# A nanobody against a methyltransferase DNA-binding domain

The nanobody covered a patch of helices and neighbouring loops on its target, a 6-O-methylguanine DNA methyltransferase DNA-binding domain protein from Coriobacteriia.

Target sequence: MGAFSDKAFDIVRRIPRGRVMSYGAVARAIGEPRKSRFVGYAMRNNPDPDIYPCHRVVFKDGAICDSYVFGGPEVQKRLLEQEGVPFLDDTHVDMAKCAWTPGEDTFGRPTDIDWEREIGD

Starting nanobody: EVQLVESGGGVVQPGRSLRLSCAASGFTISSYTMSWVRQAPGKGLEWIGDINPKGTIEYNPSLKSLVTISRDDSTNTLYLQMNSLRAEDTAIYYCAKEYGGGDFGPDLWGKGTLVTVSS

Residues are numbered sequentially along each chain, not by an antibody scheme. All structures and outcomes were computed, and none was measured in an assay.

On the helical side, target Tyr41 lay against binder Val37, Leu45, Trp47, Pro106 and Trp109, while target Arg37 formed a salt bridge with binder Asp50. The binder's CDR3 loop reached across to the target loops carrying Phe59, Asp61, Asp66 and Ser67. Each variant was made from, and compared with, the best design so far, called the template.

## Gly105→Val

For Gly105→Val in CDR3, the prediction was a large gain in binding. Glycine had only grazed target Arg37 and Phe59, whereas valine packed against Tyr23, Ser36 and Phe59. Its compact, nonpolar side chain probably filled a space by the two aromatic rings, outweighing some contacts lost by binder Asp103. This variant became the template.

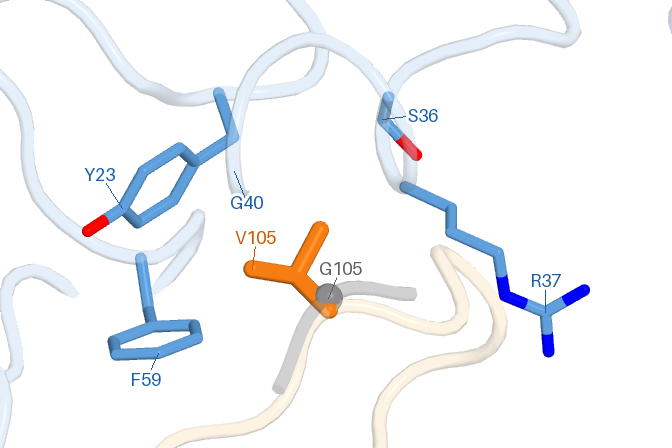
Gly105→Val near target Tyr23, Ser36 and Phe59, with the old residue in gray, the new in orange and target residues in blue. These views use one predicted model apiece and draw its polar contacts as dashes; the text goes by what most predictions agree on, which may be fewer bonds.

## Glu58→Leu and Asp103→Ala

Together, Glu58→Leu in CDR2 and Asp103→Ala in CDR3 were expected to weaken binding greatly. Glu58 had made no consistent target contact, and the backbone of Asp103 had hydrogen-bonded to target Ser36. The variant could not be placed reliably on the target, and neither edit could be singled out as the cause.

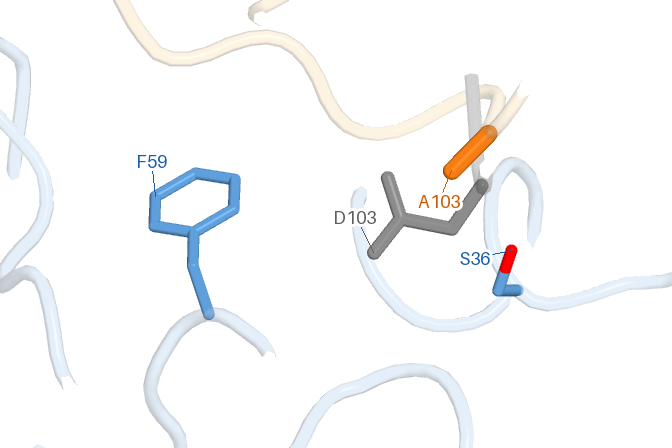
Asp103→Ala, laid onto the template's pose, near target Ser36 and Phe59.

## Glu98→Gln and Pro106→Leu

When Glu98→Gln and Pro106→Leu were applied to CDR3, predicted binding fell sharply. Neutral glutamine lost the salt bridge from Glu98 to target Arg37, and leucine only brushed target Tyr41, where proline had packed. Binder Tyr99 also lost its hydrogen bond to target His92. The missing charge, the missing proline ring or both could have been responsible.

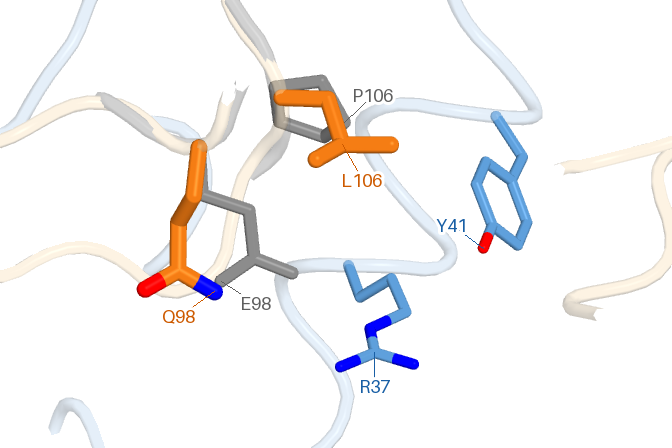
Glu98→Gln and Pro106→Leu with target Arg37 and Tyr41.

## Val105→Gln

Once Val105→Gln was made, the modelled interaction was severely undermined. No dependable structure of the complex emerged. A longer, polar side chain plausibly fitted poorly where valine had nestled against target Tyr23, Ser36 and Phe59.

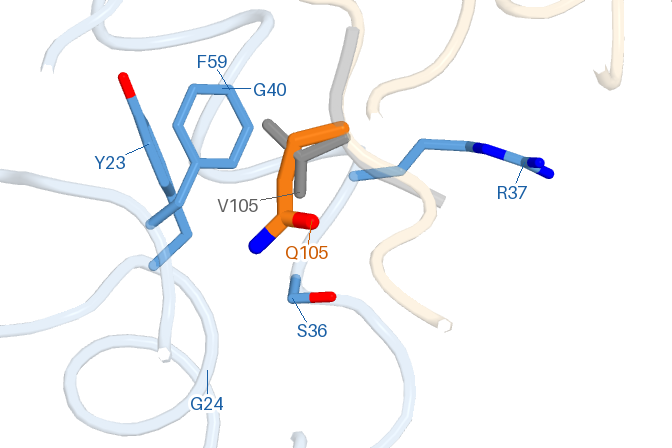
Val105→Gln with target Tyr23, Ser36 and Phe59.

## Phe104→Asp

Carrying Phe104→Asp in CDR3, the nanobody was predicted to bind about as before. Phenylalanine had scarcely touched target Arg37, and aspartate made similarly light contact with Arg37 and Ser36. The aromatic ring apparently contributed little. The template kept phenylalanine.

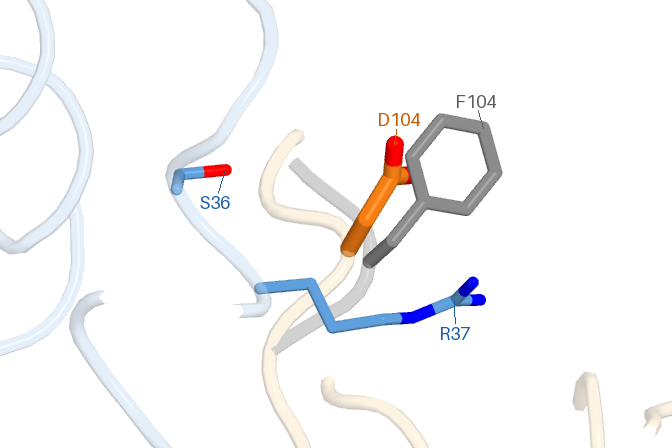
Phe104→Asp beside target Ser36 and Arg37.

## Phe104→Gly

The prediction for Phe104→Gly was essentially no change in binding. Glycine skimmed target Arg37 just as phenylalanine had, suggesting that this position needed no side chain. The edit was not carried forward.

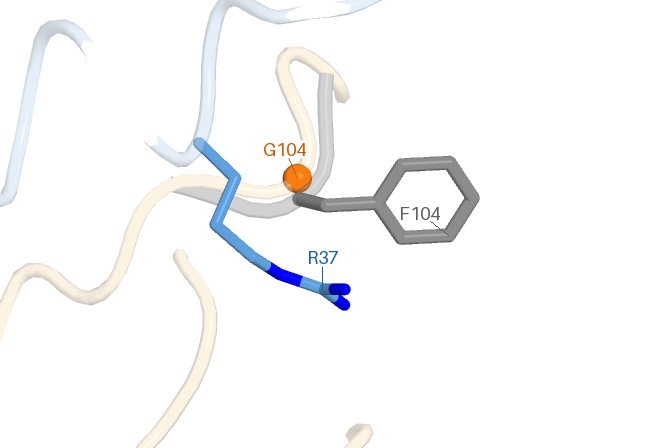
Phe104→Gly beside target Arg37.

## Leu108→His

Leu108→His, at the end of CDR3, was expected to weaken binding. Leucine had lightly touched target Asp66 and Ser67, while histidine packed against Asp66 and hydrogen-bonded to it. However, the backbone bonds from binder Asp107 to target Asp66 and from binder Trp109 to target Ser67 disappeared, as did the bond from binder Tyr99 to target His92. Although Asp107 gained a bond to Ser67, the rearrangement seemingly cost more than it returned.

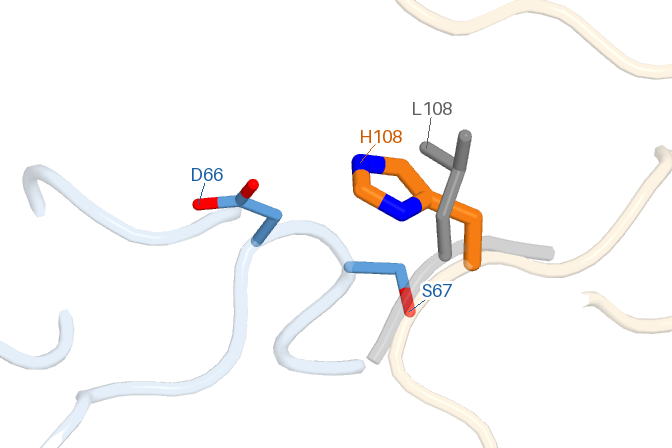
Leu108→His with target Asp66 and Ser67.

## Asp103→Glu and Phe104→Asp

With Asp103→Glu and Phe104→Asp applied, predicted binding went up. Glu103 kept the backbone bond to target Ser36, added hydrogen bonds to the backbones of Gly24 and Lys60, and packed against Phe59 and Lys60. Binder Asp104 settled against target Arg37.

Since Phe104→Asp alone had been neutral, the longer reach of glutamate was the likelier source of the gain, though the edits may have cooperated. Both entered the template.

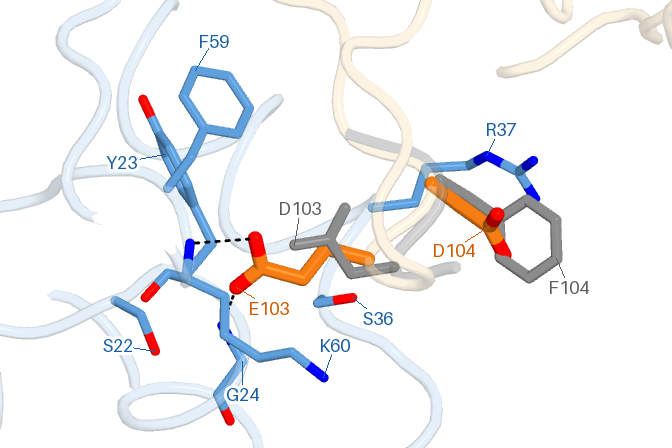
Asp103→Glu and Phe104→Asp with target Gly24, Ser36, Arg37, Phe59 and Lys60.

## Pro106→Glu and Leu108→Trp

After Pro106→Glu and Leu108→Trp were made, the computed interaction was far weaker. One edit put a charge where proline had rested on target Tyr41, and the other added bulk near target Asp66 and Ser67. Either might have disrupted the fit, but the pose was too uncertain to show how.

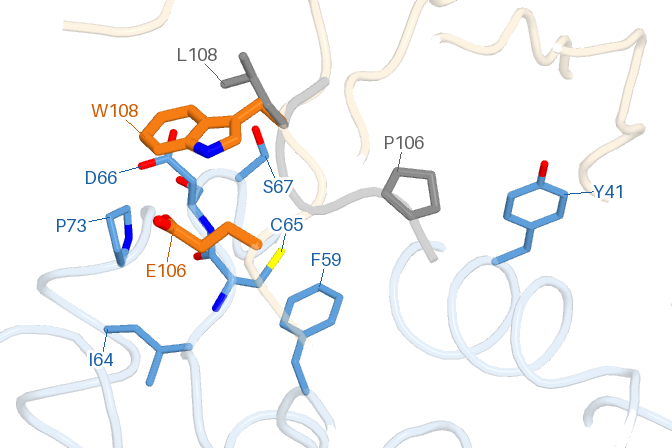
Pro106→Glu and Leu108→Trp, laid onto the template's pose, near target Tyr41, Phe59, Asp66 and Ser67.

## Asp104→Trp and Leu108→His

Bearing Asp104→Trp and Leu108→His, the nanobody was predicted to bind much less readily. Tryptophan made only glancing contact with target Ser36 and Arg37, giving up aspartate's packing on Arg37. Histidine again bonded to target Asp66, and binder Tyr99 again lost its bond to target His92. Histidine had been unfavorable alone, so it probably explained part of the drop.

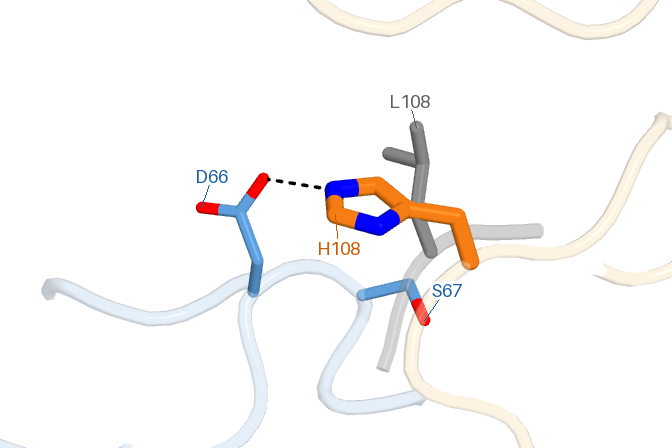
Leu108→His beside target Asp66 and Ser67.

## Gly100→Pro

For Gly100→Pro in CDR3, the prediction was enhanced binding. Neither residue made steady contact with the target. Nearby, however, binder Glu103 gained hydrogen bonds to the backbones of target Tyr23 and Arg37, along with packing against Gly24. Proline restricts backbone motion and may have held the loop in a shape that seated Glu103 better. This variant became the template.

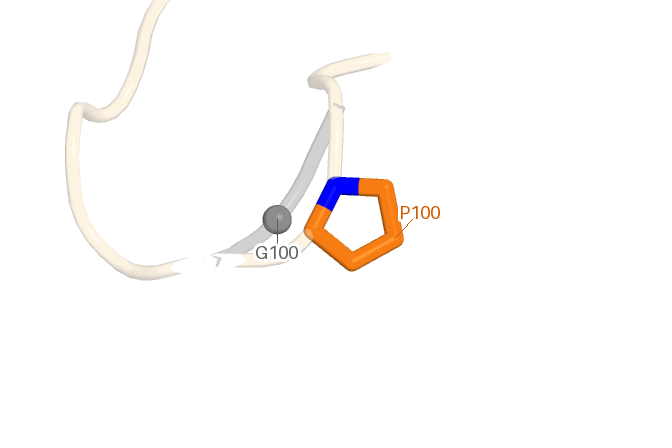
Gly100→Pro, with no target residue close enough to be drawn.

## Asp107→Tyr

Asp107→Tyr in CDR3 was expected to reduce binding. Tyrosine kept the packing on target Phe59 and the backbone bonds to Asp66 and Ser67, and added packing against Cys65 and Asp66. Yet binder Glu103 lost the contacts that had arrived with Pro100, suggesting that accommodating the ring shifted the loop.

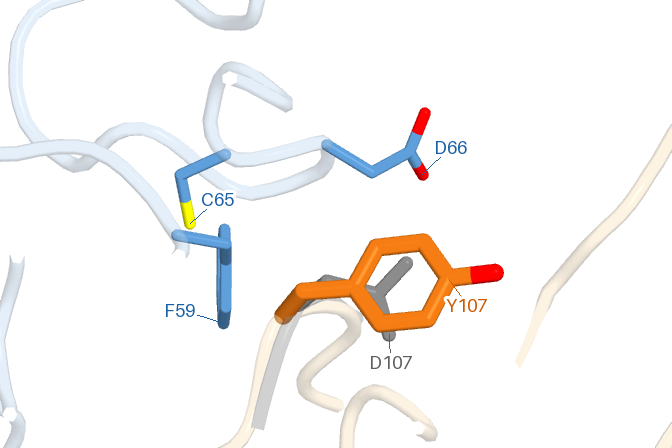
Asp107→Tyr with target Phe59, Cys65 and Asp66.

## Tyr99→Pro and Glu103→Asp

When Tyr99→Pro and Glu103→Asp were applied to CDR3, computed binding dropped steeply. Tyr99 had packed against target Phe59, Asp61 and Ala63 and hydrogen-bonded to Asp61 and His92, but proline retained only Phe59. The shorter Asp103 kept its bond to target Ser36 and leaned on Tyr23, yet lost glutamate's hydrogen bonds to the target backbone. Both edits probably contributed.

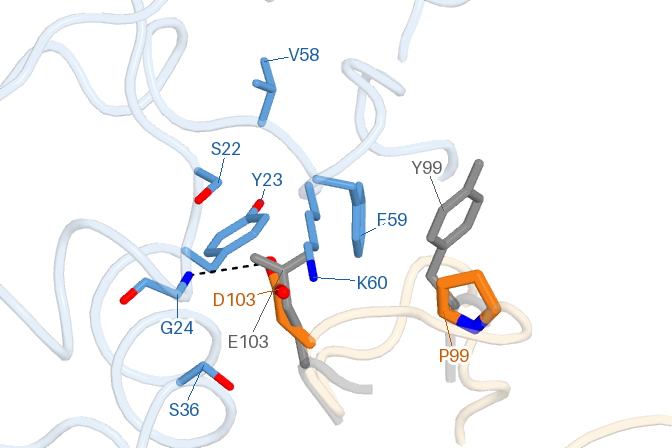
Tyr99→Pro and Glu103→Asp with target Tyr23, Gly24, Ser36, Phe59 and Lys60.

## Val105→Tyr

Once Val105→Tyr was made, the predicted interaction was greatly weakened. Tyrosine still met target Tyr23 and Phe59, but exchanged packing on Ser36 and Gly40 for Arg37. Binder Glu103 lost its packing against target Gly24 and Phe59 and its backbone bond with Arg37. The ring was likely too large for the space that valine filled.

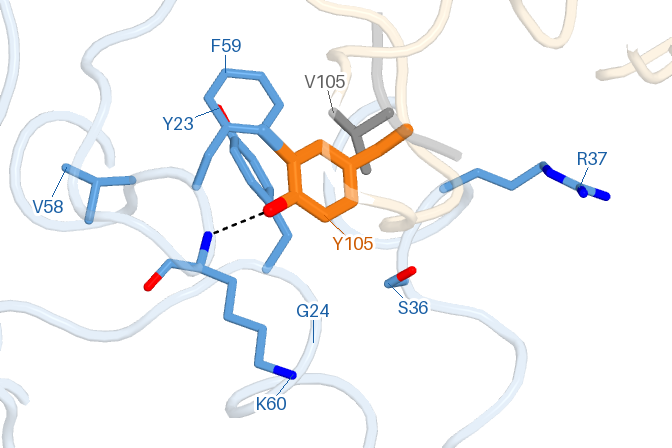
Val105→Tyr with target Tyr23, Ser36, Arg37 and Phe59.

## Asp50→Ser and Glu103→Asp

With Asp50→Ser in CDR2 and Glu103→Asp, the nanobody was predicted to bind less readily. Serine replaced the salt bridge to target Arg37 with a faint contact, and Asp103 kept only the backbone bond to target Ser36. Each edit removed polar contacts, so their shares of the loss could not be separated.

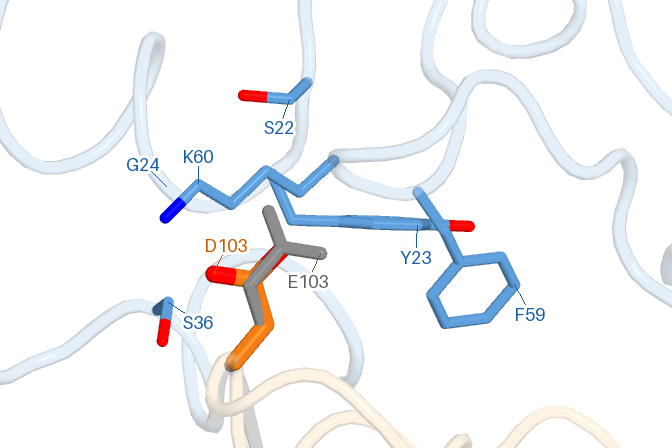
Glu103→Asp with target Tyr23, Gly24, Ser36, Phe59 and Lys60.

## Tyr99→Asn

The prediction for Tyr99→Asn was reduced binding. Asparagine packed against target Phe59 but lost tyrosine's contacts with Asp61, Ala63 and His92. Binder Glu103 and Val105 also shed some contacts. Although an amide can form hydrogen bonds, this one was presumably too short to reach tyrosine's partners.

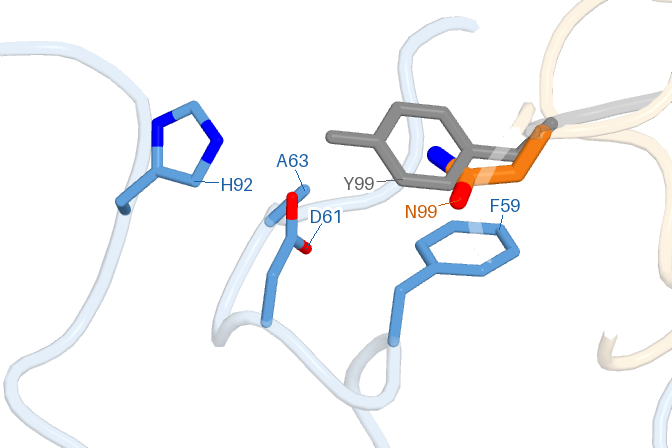
Tyr99→Asn with target Phe59, Asp61, Ala63 and His92.

## Asp104→Tyr

Asp104→Tyr was expected to leave binding about the same. Tyrosine lay against target Arg37 as aspartate had. The salt bridge from binder Glu98 to that arginine disappeared without an evident penalty, which the contacts did not explain. The template kept aspartate.

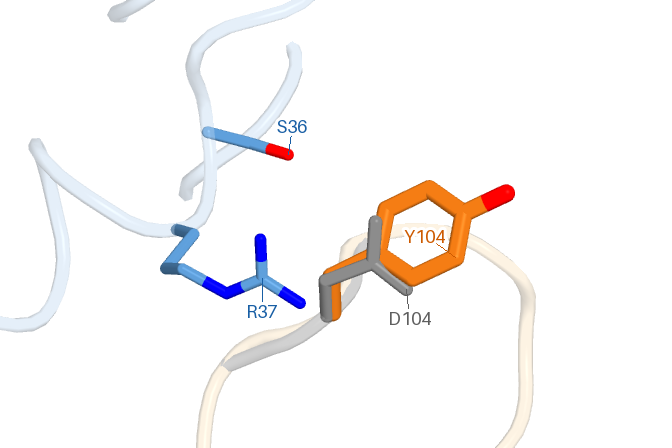
Asp104→Tyr beside target Ser36 and Arg37.

## Tyr99→Val

When Tyr99→Val was applied, predicted binding fell a long way. Valine kept only the packing against target Phe59, and binder Glu103 lost its bonds to target Tyr23 and Arg37 and its packing on Gly24. A small nonpolar group apparently could not replace tyrosine's long ring and hydroxyl.

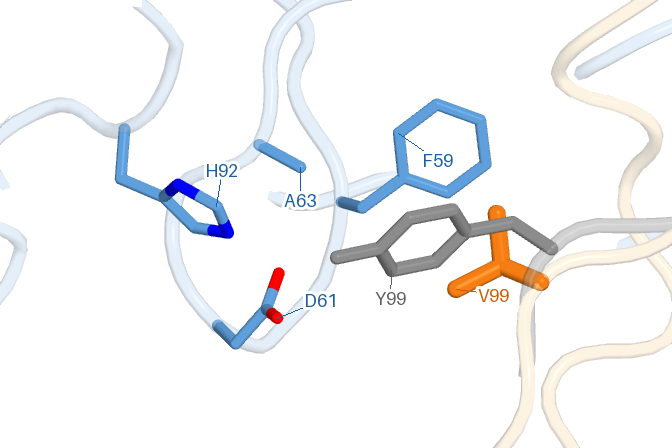
Tyr99→Val with target Phe59, Asp61, Ala63 and His92.

## Leu108→Val

After Leu108→Val was made, the modelled interaction stayed near the template's strength. Valine packed against target Asp66, which leucine had only brushed, and no contacts were lost elsewhere. A smaller aliphatic residue seemed acceptable here, but the edit was not carried forward.

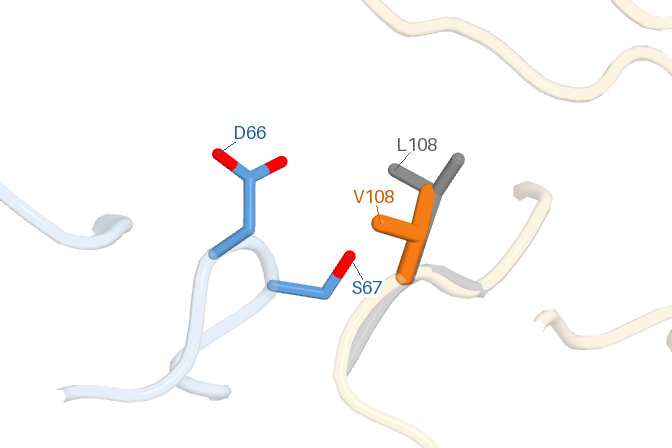
Leu108→Val with target Asp66 and Ser67.

## The resulting design and what the target favors

The best design combined Gly100→Pro, Asp103→Glu, Phe104→Asp and Gly105→Val. It was predicted to bind far better than the start, with a confidently modelled interface.

Final nanobody: EVQLVESGGGVVQPGRSLRLSCAASGFTISSYTMSWVRQAPGKGLEWIGDINPKGTIEYNPSLKSLVTISRDDSTNTLYLQMNSLRAEDTAIYYCAKEYPGGEDVPDLWGKGTLVTVSS

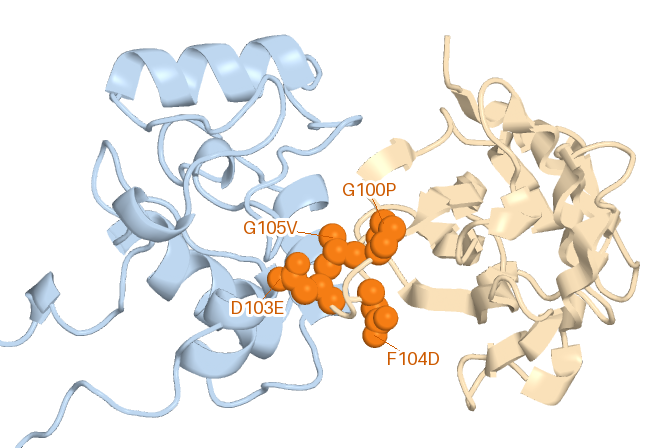
The final complex, with the target in pale blue, the binder in pale orange and the side chains that differ from the start as orange spheres.

The predictions favor three CDR3 side chains gathered around target Phe59. Binder position 105 suits a compact, nonpolar valine against target Tyr23 and Phe59. Position 103 suits glutamate, long enough to reach the target backbone at Tyr23, Gly24 and Lys60. Position 99 suits tyrosine, which combines ring packing with hydrogen bonds to target Asp61 and His92. Proline at 100 appears to support this arrangement indirectly.

The favored design also keeps nonpolar framework residues and Pro106 around target Tyr41, acidic Asp50 and Glu98 beside target Arg37, and the backbone pairing of Asp107 with target Asp66 and Ser67. The framework was never edited, and positions 50, 98 and 106 changed only in paired edits, so their individual importance is less certain.

Binder position 104 is tolerant, accepting phenylalanine, aspartate, glycine or tyrosine, and 108 accepts leucine or valine. The predictions disfavor glycine, glutamine or tyrosine at 105, shorter side chains at 99 and 103, tyrosine at 107 and histidine at 108. Those last two gained local contacts while others were lost along the loop, so an edit is best judged across the whole interface.